# Side chains at the interface of a minibinder and a single-strand DNA-binding protein

The target is a single-strand DNA-binding protein from Micrococcales: MSAPAPAEAPPDLNEVRLVGRVSGEPAERVLPSGDPIVTLRVVVRRKASTARRNAAPVDTIDVACFSATTRRRAAALTADTVVEVEGSLRRRFFRTAQGAASRYEVEAASVRRVKG

The starting design is a minibinder of 94 residues: DKSSDRKGQGLEALKKAEKYLEKYEKEFLELAAKNTPKIQIINTKDGPLRAQVYLEKDDDGNEYYDILVQDKDGASFEVRFPKKIVDEFKKKNQ

Folding the sequences together gives this model.
């Protein structure tokens, strides 16, 4: 055995942090495996970047919670609660009648209420 | 460590969805039309598929059926049908 370990490549990075308001109610879903998840939508305001005449636009970000801790915390949230979500960005592909499509969601590593 | 493989990985999941939908589209439409809250089974030549259906809305308010599927090996994929398409299917198959 004479092969040395190759030089390590830099690790990949996929980290998301957002702070915003819960839109609607968290939804409890069951995966085909039987495993539960909780999903929620978080509304985040965009920064005013140039001249605008109206209210700043928002982004509504889908968040999925798989762990017991994040599911519990997410399920306790109500509309307009300010939350911080940390996690990773996931692209989900799905098939429609018209062909392939995709969407993005944040897979939560942590969810917590902000300002209490 | 389970961070490396959440069932339903990107392009592999899409290819699997395409493969099954090519042969079993009618069965998926039937599941969506039934819209039961219970996990349903589609029997295929390659084994059973476990499926769960949810009626959802997109950002524009259009309704669609979201079908989450897991094969016998635990690989996952997702299929969506606009509600209009499922409603048309139901009319044809009354």
């Amino acid at each position: 055995m004479s092969a040395p370990a190759p030089a390590e490549a830099p690790p990949d990075l996929n980290e998301v942090r957002l702070v915003g308001r819960v839109s609607g109610e968290p939804a409890e879903r069951v995966l085909p495996s039987g495993d539960p998840i909780v999903t929620l939508r978080v509304v985040v305001r965009r920064k005013a970047s140039t001249a605008r005449r109206n209210a700043a636009p928002v982004d509504t970000i889908d968040v999925a919670c798989f762990s017991a801790t994040t599911r519990r915390r997410a399920a306790a949230l109500t509309a307009d609660t300010v939350v911080e979500v940390e996690g990773s960005l996931r692209r989900r592909f799905f098939r429609t009648a018209q062909g392939a499509a995709s969407r993005y969601e944040v897979e939560a590593a942590s969810v917590r209420r902000v300002k209490g | 460590d389970k961070s490396s493989d959440r069932k339903g990985q990107g392009l592999e999941a899409l290819k699997k969805a395409e493969k099954y939908l090519e042969k079993y589209e009618k069965e998926f439409l039937e599941l969506a039309a039934k819209n039961t809250p219970k996990i349903q089974i589609i029997n295929t030549k390659d084994g059973p598929l476990r499926a769960q259906v949810y009626l959802e809305k997109d950002d524009d308010g259009n309704e669609y059926y979201d079908i989450l599927v897991q094969d016998k090996d635990g690989a996952s994929f997702e299929v969506r049908f606009p509600k209009k398409i499922v409603d048309e299917f139901k009319k044809k198959n009354q």

The site lies mostly on the target's β-strands. Strand 4 of the binder makes backbone hydrogen bonds with target Arg95 and rests against Phe94, while helix 1 covers target Phe93, Arg95 and Ala100. Binder strands 2 and 3 gather around a target loop at Pro32, and the binder's N-terminal loop reaches target Phe66. Several target arginines, among them Arg29, Arg41, Arg92 and Arg103, give the site positive charge.

All structures and binding effects here are computed, not measured. Each variant is made from the running best, initially the starting design, and is compared with it.

## Binder strand 4 and its neighbours

The first variant has proline in place of Leu14, alanine in place of Gln70 and isoleucine in place of Glu78. It is predicted to bind far worse. In the starting design, Leu14 lies against target Phe93 and Ala100, Gln70 against target Pro32 and Ser33, and Glu78 against target Phe94. The variant has no reliable modelled pose, so its contacts are unknown. Proline lacks the backbone NH needed for helical hydrogen bonding and may disrupt helix 1, but the three effects cannot be separated.

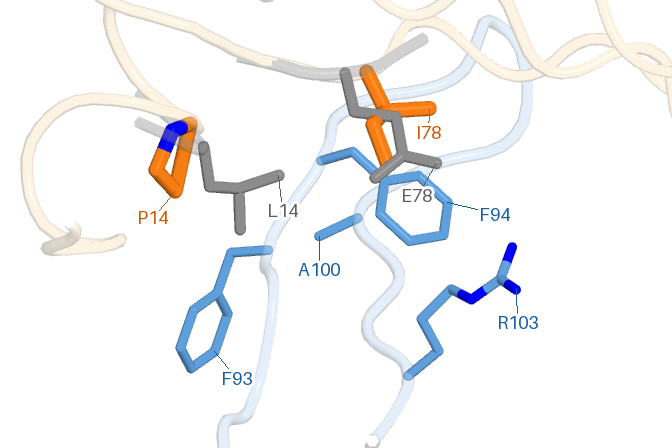
Isoleucine in place of Glu78 and proline in place of Leu14, with old side chains gray, new ones orange, and target Phe93, Phe94, Ala100 and Arg103 blue. Each close-up shows one of several predicted models, with close polar atoms joined by dashes; only those that persist from model to model count as bonds in the text.

With serine in place of Glu78 as the only substitution, predicted affinity decreases. Glutamate does three things here: its side chain packs against target Phe94, its carboxylate forms a salt bridge with Arg103, and its backbone pairs with that of Arg95. The variant cannot be placed with confidence, but a short, neutral serine would be expected to give up the salt bridge and much of the packing.

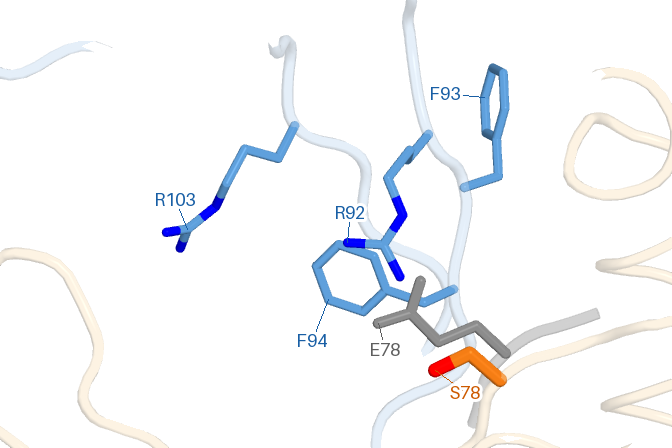
Serine in place of Glu78, with target Arg92, Phe93, Phe94 and Arg103.

Valine in place of Glu78 comes out behind in the prediction, again without a dependable pose. Valine favours β-strands and offers a nonpolar surface to target Phe94, yet these qualities appear not to be enough. Like serine, it lacks glutamate's reach and negative charge.

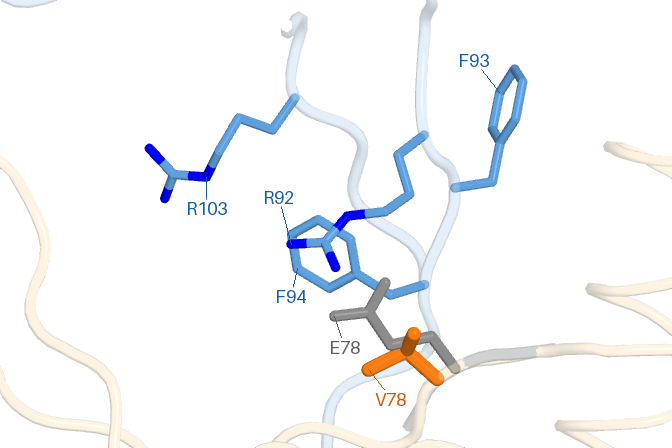
Valine in place of Glu78, with target Arg92, Phe93, Phe94 and Arg103.

## The binder's N-terminal loop and sheet

Leucine in place of Arg6 leaves predicted affinity about the same. The arginine rests on target Phe66 and forms a salt bridge with Glu107. Leucine loses that bridge, keeps Phe66 and adds packing against target Leu31 and Arg92. The extra packing seems to balance the lost charge pair, and the running best keeps Arg6.

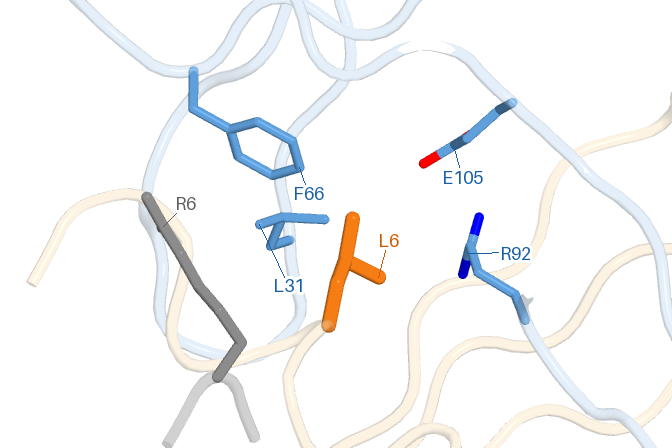
Leucine in place of Arg6 near target Leu31, Phe66, Arg92 and Glu105, with the old binder laid onto the new pose.

The next variant combines tryptophan in place of Gly8, valine in place of Arg50 and glutamine in place of Leu68. The predicted loss is large. Before the change, Gly8 has no lasting contact, Arg50 donates a hydrogen bond to the backbone of target Pro32, and Leu68 lies against that proline. No trustworthy pose emerges afterwards. Valine's side chain cannot supply the hydrogen bond, glutamine makes a nonpolar contact polar, and tryptophan may crowd the loop; any of these could contribute.

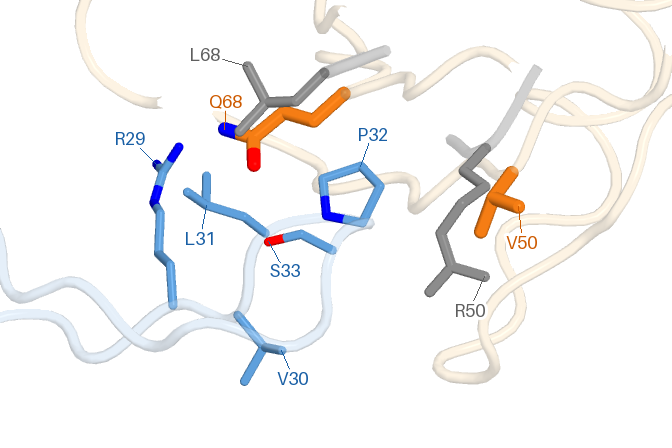
Glutamine in place of Leu68 and valine in place of Arg50, with target residues Arg29 to Ser33.

With arginine in place of Gly10, valine in place of Leu11 and glutamate in place of Leu68, predicted affinity falls sharply. Gly10 originally just grazes target Phe93, Leu11 packs against that ring, and Leu68 meets target Pro32. The new arrangement is uncertain. Burying a carboxylate against proline could be costly, as could shortening Leu11 or replacing a flexible glycine.

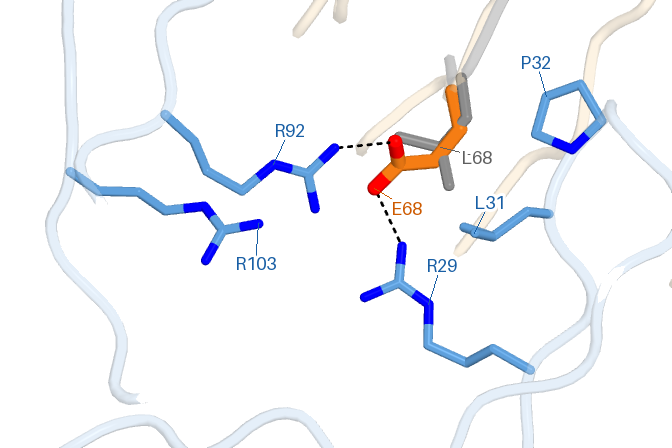
Glutamate in place of Leu68, with target Arg29, Leu31, Pro32, Arg92 and Arg103.

Phenylalanine in place of Arg80 is predicted to bind worse. Arg80 lies along target Phe94 and pairs its backbone with Arg95, although it sits near the like charge of target Arg103. Phenylalanine would remove that repulsion, but the variant has no well-defined pose. Perhaps a long, flexible side chain fits beside the paired strands more easily than a rigid ring.

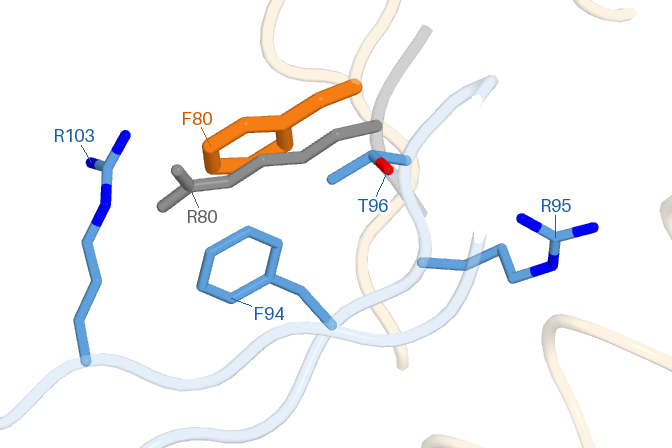
Phenylalanine in place of Arg80, with target Phe94, Arg95, Thr96 and Arg103.

Isoleucine in place of Gly10 gives a predicted loss. Glycine's marginal contact with target Phe93 does not explain this, and the variant's pose is unreliable. A bulky, wholly nonpolar side chain may alter how the loop lies.

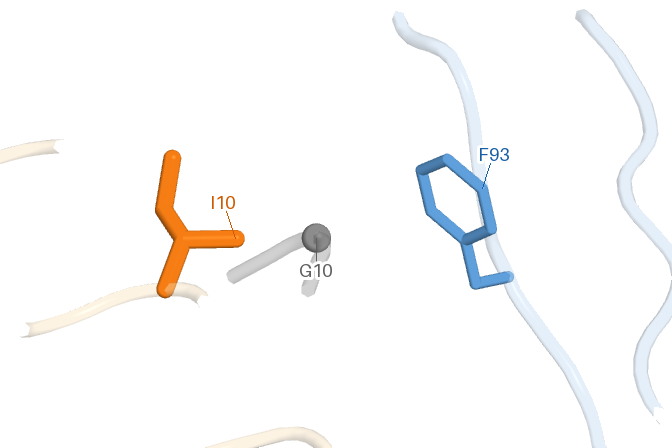
Isoleucine in place of Gly10 near target Phe93, with the variant laid onto the earlier design's pose.

Alanine in place of Leu68 comes out about level in the prediction. Alanine still touches target Pro32, while elsewhere binder Leu21 loses its packing against target Arg95. A small nonpolar group appears sufficient at position 68, but it offers no advantage and is not carried forward.

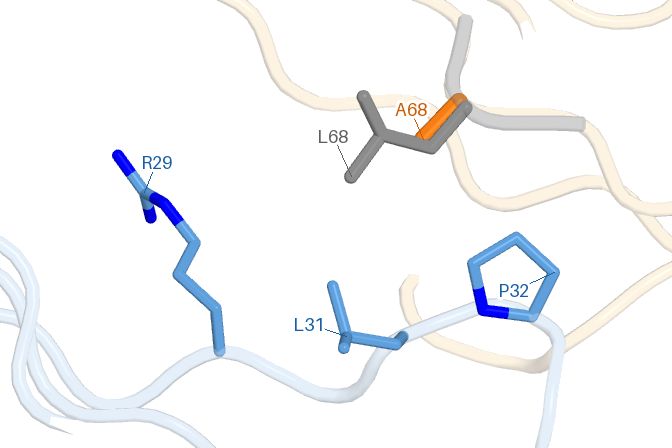
Alanine in place of Leu68, with target Arg29, Leu31 and Pro32.

Tryptophan in place of Glu18, glutamine in place of Glu56 and isoleucine in place of Arg80 together come out far behind in the prediction. In the running best, Glu18 forms a salt bridge with target Arg95, Glu56 forms one with target Arg29, and Arg80 rests on target Phe94. The variant cannot be positioned reliably. It removes both acids and alters the paired strand at once, so no single cause can be assigned.

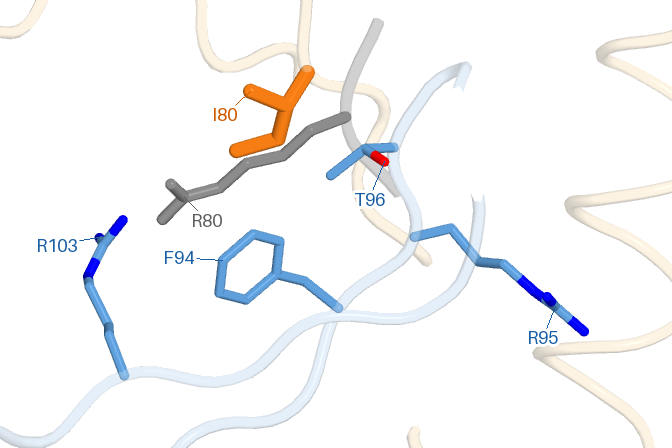
Isoleucine in place of Arg80, with target Phe94, Arg95, Thr96 and Arg103.

## The target's charged side chains

With arginine in place of Lys7, predicted affinity rises, and this variant becomes the running best. The lysine has no persistent partner. Arginine packs against target Leu31, Ile37 and Arg92 and forms a salt bridge with Glu105. Its broad guanidinium group can both stack and donate hydrogen bonds, which plausibly outweighs the like charge of target Arg92. Elsewhere, binder Asp66 loses its bridge to target Arg29, and binder Arg80 now lies near target Arg92 instead of Arg103.

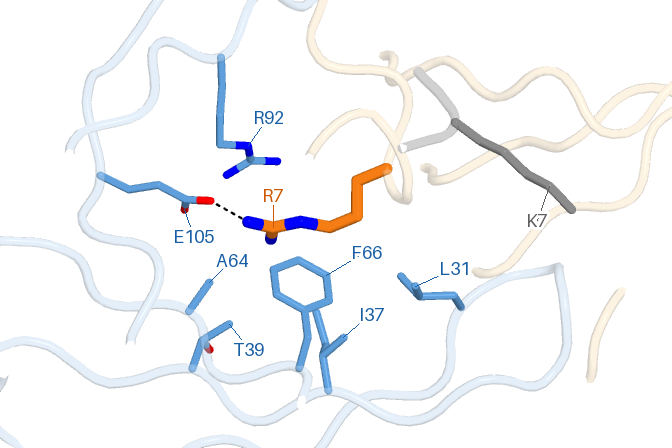
Arginine in place of Lys7 near target Leu31, Ile37, Phe66, Arg92 and Glu105, with the old binder laid onto the new pose.

Tyrosine in place of Leu21 brings a predicted gain and is carried forward. From helix 1, leucine touches only target Arg95, whereas tyrosine reaches Thr96 as well. The longer aromatic side chain probably covers this partly polar surface more fully. Binder Asp66 also gains a salt bridge with target Arg92, while binder Leu14 loses contact with target Arg95.

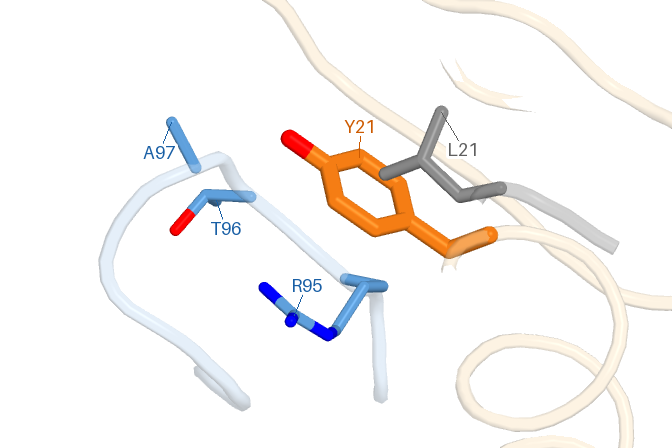
Tyrosine in place of Leu21, with target Arg95, Thr96 and Ala97.

Glutamine in place of Glu78 is predicted to bind worse. In the running best, the salt bridge from Glu78 goes to target Arg92. Glutamine keeps the packing against target Phe94 and the backbone bond with Arg95, but loses the bridge. Binder Arg7 and Asp66 also lose contacts with Arg92, and new contacts from binder Gln9, Leu14 and Asp59 evidently do not compensate. Because glutamine is nearly the same shape as glutamate, this variant points to the charge itself, a reading that also fits serine and valine.

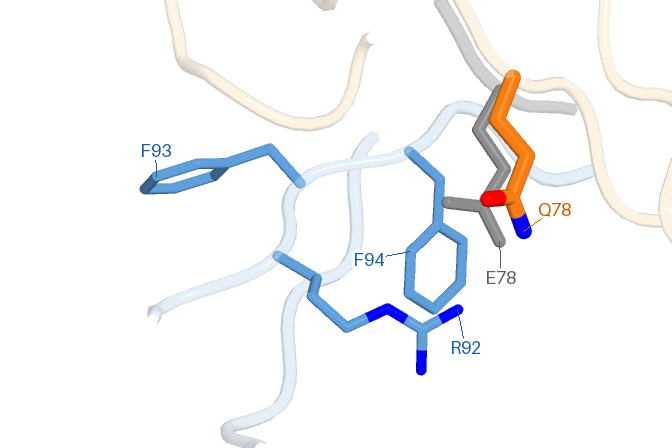
Glutamine in place of Glu78, with target Arg92, Phe93 and Phe94.

With arginine in place of Asp58, predicted affinity decreases. The aspartate, on strand 2, only brushes target Arg41. Arginine forms a salt bridge with target Asp62 and packs against target Arg41 and Arg103, bringing positive charge close to both. Binder Gln9, Leu14 and Glu56 gain contacts, but binder Asp66 loses its bridge to target Arg92. Repulsion probably outweighs the additions, so a larger set of contacts need not be a more favourable one.

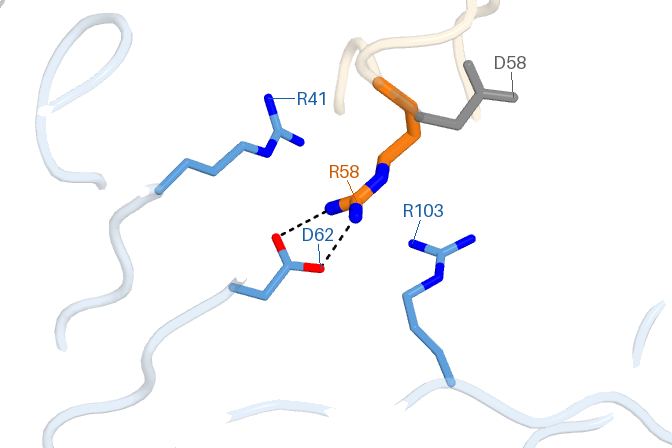
Arginine in place of Asp58, with target Arg41, Asp62 and Arg103.

## Packing around target Pro32, Arg95 and Phe66

A variant with threonine in place of Gly10, methionine in place of Leu68 and isoleucine in place of Val79 comes out ahead in the prediction. All three substitutions pass into the running best. Methionine lies against target Pro32 as leucine does, while positions 10 and 79 remain at the fringe of target Phe93 and Arg95, respectively. These unchanged contacts do not explain the gain, and no one substitution can take the credit. Threonine is β-branched like isoleucine, so branching alone seems unlikely to account for the earlier loss at position 10.

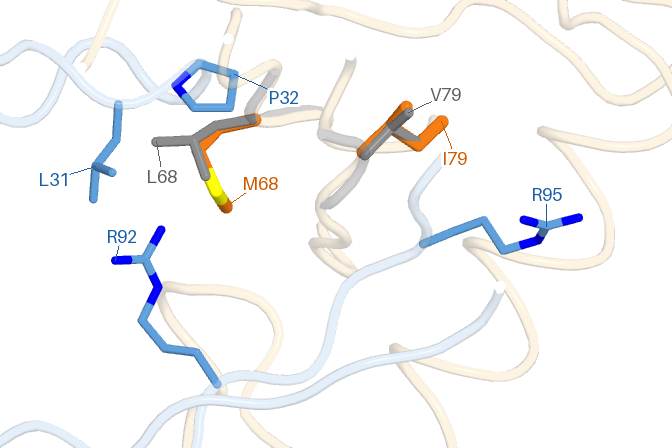
Methionine in place of Leu68 and isoleucine in place of Val79, with target Leu31, Pro32, Arg92 and Arg95.

Tryptophan in place of Glu18, methionine in place of Gln52 and glutamine in place of Tyr54 together give a predicted loss. Tryptophan extends the packing at position 18 from target Arg95 to Gly99 and Ala100, and methionine adds target Val30 to the contact with Pro32. Gln54 still touches target Arg29 but lacks tyrosine's hydrogen bond to the backbone of Val30. The binder's loop contacts shift too: Arg6 leaves target Glu107 and approaches target Arg29 and Arg92, taking over the contact with target Ile37 from Arg7. The lost polar interactions may outweigh the added packing, though the substitutions are not tested separately.

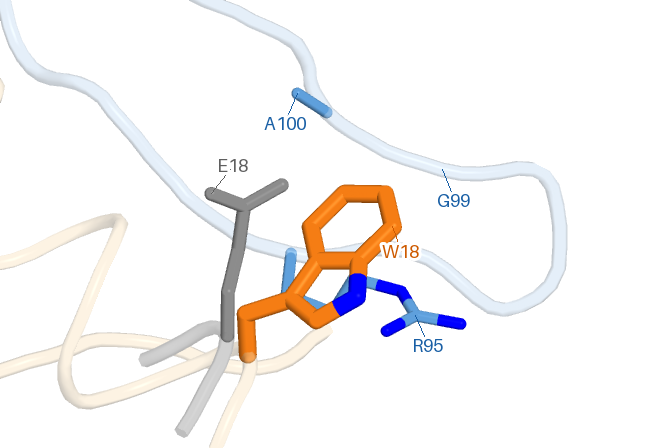
Tryptophan in place of Glu18, with target Arg95, Gly99 and Ala100.

With isoleucine in place of Arg6, predicted affinity is essentially unchanged, and the running best stands. Isoleucine keeps the contact with target Phe66 and exchanges the salt bridge to Glu107 for packing against Leu31. Binder Gln9 gains contact with target Arg90, and binder Arg7 loses target Ile37. As with leucine here, the exchange appears even.

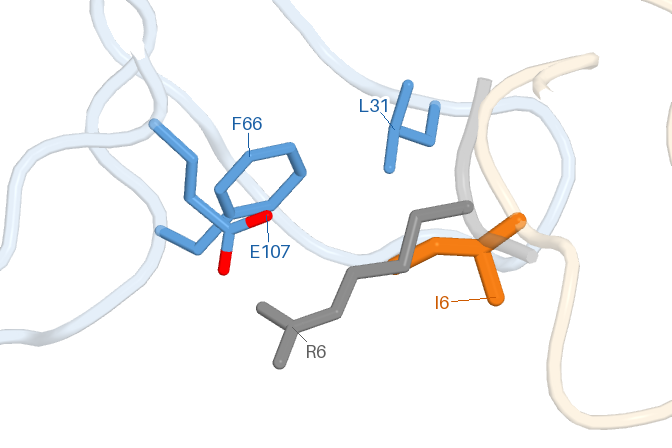
Isoleucine in place of Arg6, with target Leu31, Phe66 and Glu107.

## The interface as a whole

The best design overall is predicted to bind far better than the starting design. It carries arginine in place of Lys7, threonine in place of Gly10, tyrosine in place of Leu21, methionine in place of Leu68 and isoleucine in place of Val79.

Its sequence is: DKSSDRRGQTLEALKKAEKYYEKYEKEFLELAAKNTPKIQIINTKDGPLRAQVYLEKDDDGNEYYDIMVQDKDGASFEIRFPKKIVDEFKKKNQ

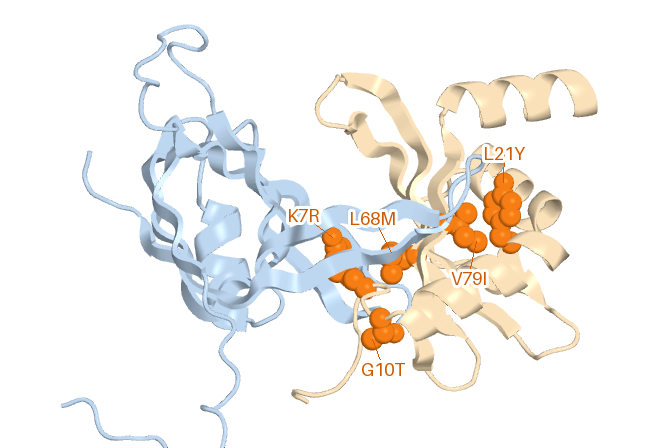
The whole final complex, with the target pale blue, the binder pale orange and the side chains that differ from the start as orange spheres.

The predictions favour a binder that pairs strand 4 with the backbone of target Arg95 and lays long side chains over Phe94. Binder position 78 shows the clearest preference, for a glutamate that can reach a target arginine, and position 80 does better with arginine than with phenylalanine. Single substitutions also support arginine at binder position 7, reaching target Glu105, and tyrosine at 21, covering target Arg95 and Thr96.

Other preferences are less certain because they rest on combined substitutions. The best model keeps binder Leu11 and Leu14 on target Phe93, with binder Gly8 bonded to that residue's backbone. Binder Arg50 and Tyr54 donate hydrogen bonds to the target backbone at Pro32 and Val30, and binder Glu56 pairs with target Arg29. There is more freedom at binder position 68, where alanine, leucine and methionine all serve against target Pro32, and at position 6, where arginine, leucine or isoleucine can cover target Phe66.

The predictions argue against removing the charge of binder Glu78, placing arginine at 58 beside the target's arginines, or putting isoleucine at 10. More tentatively, they also disfavour proline in helix 1 and polar side chains at position 68.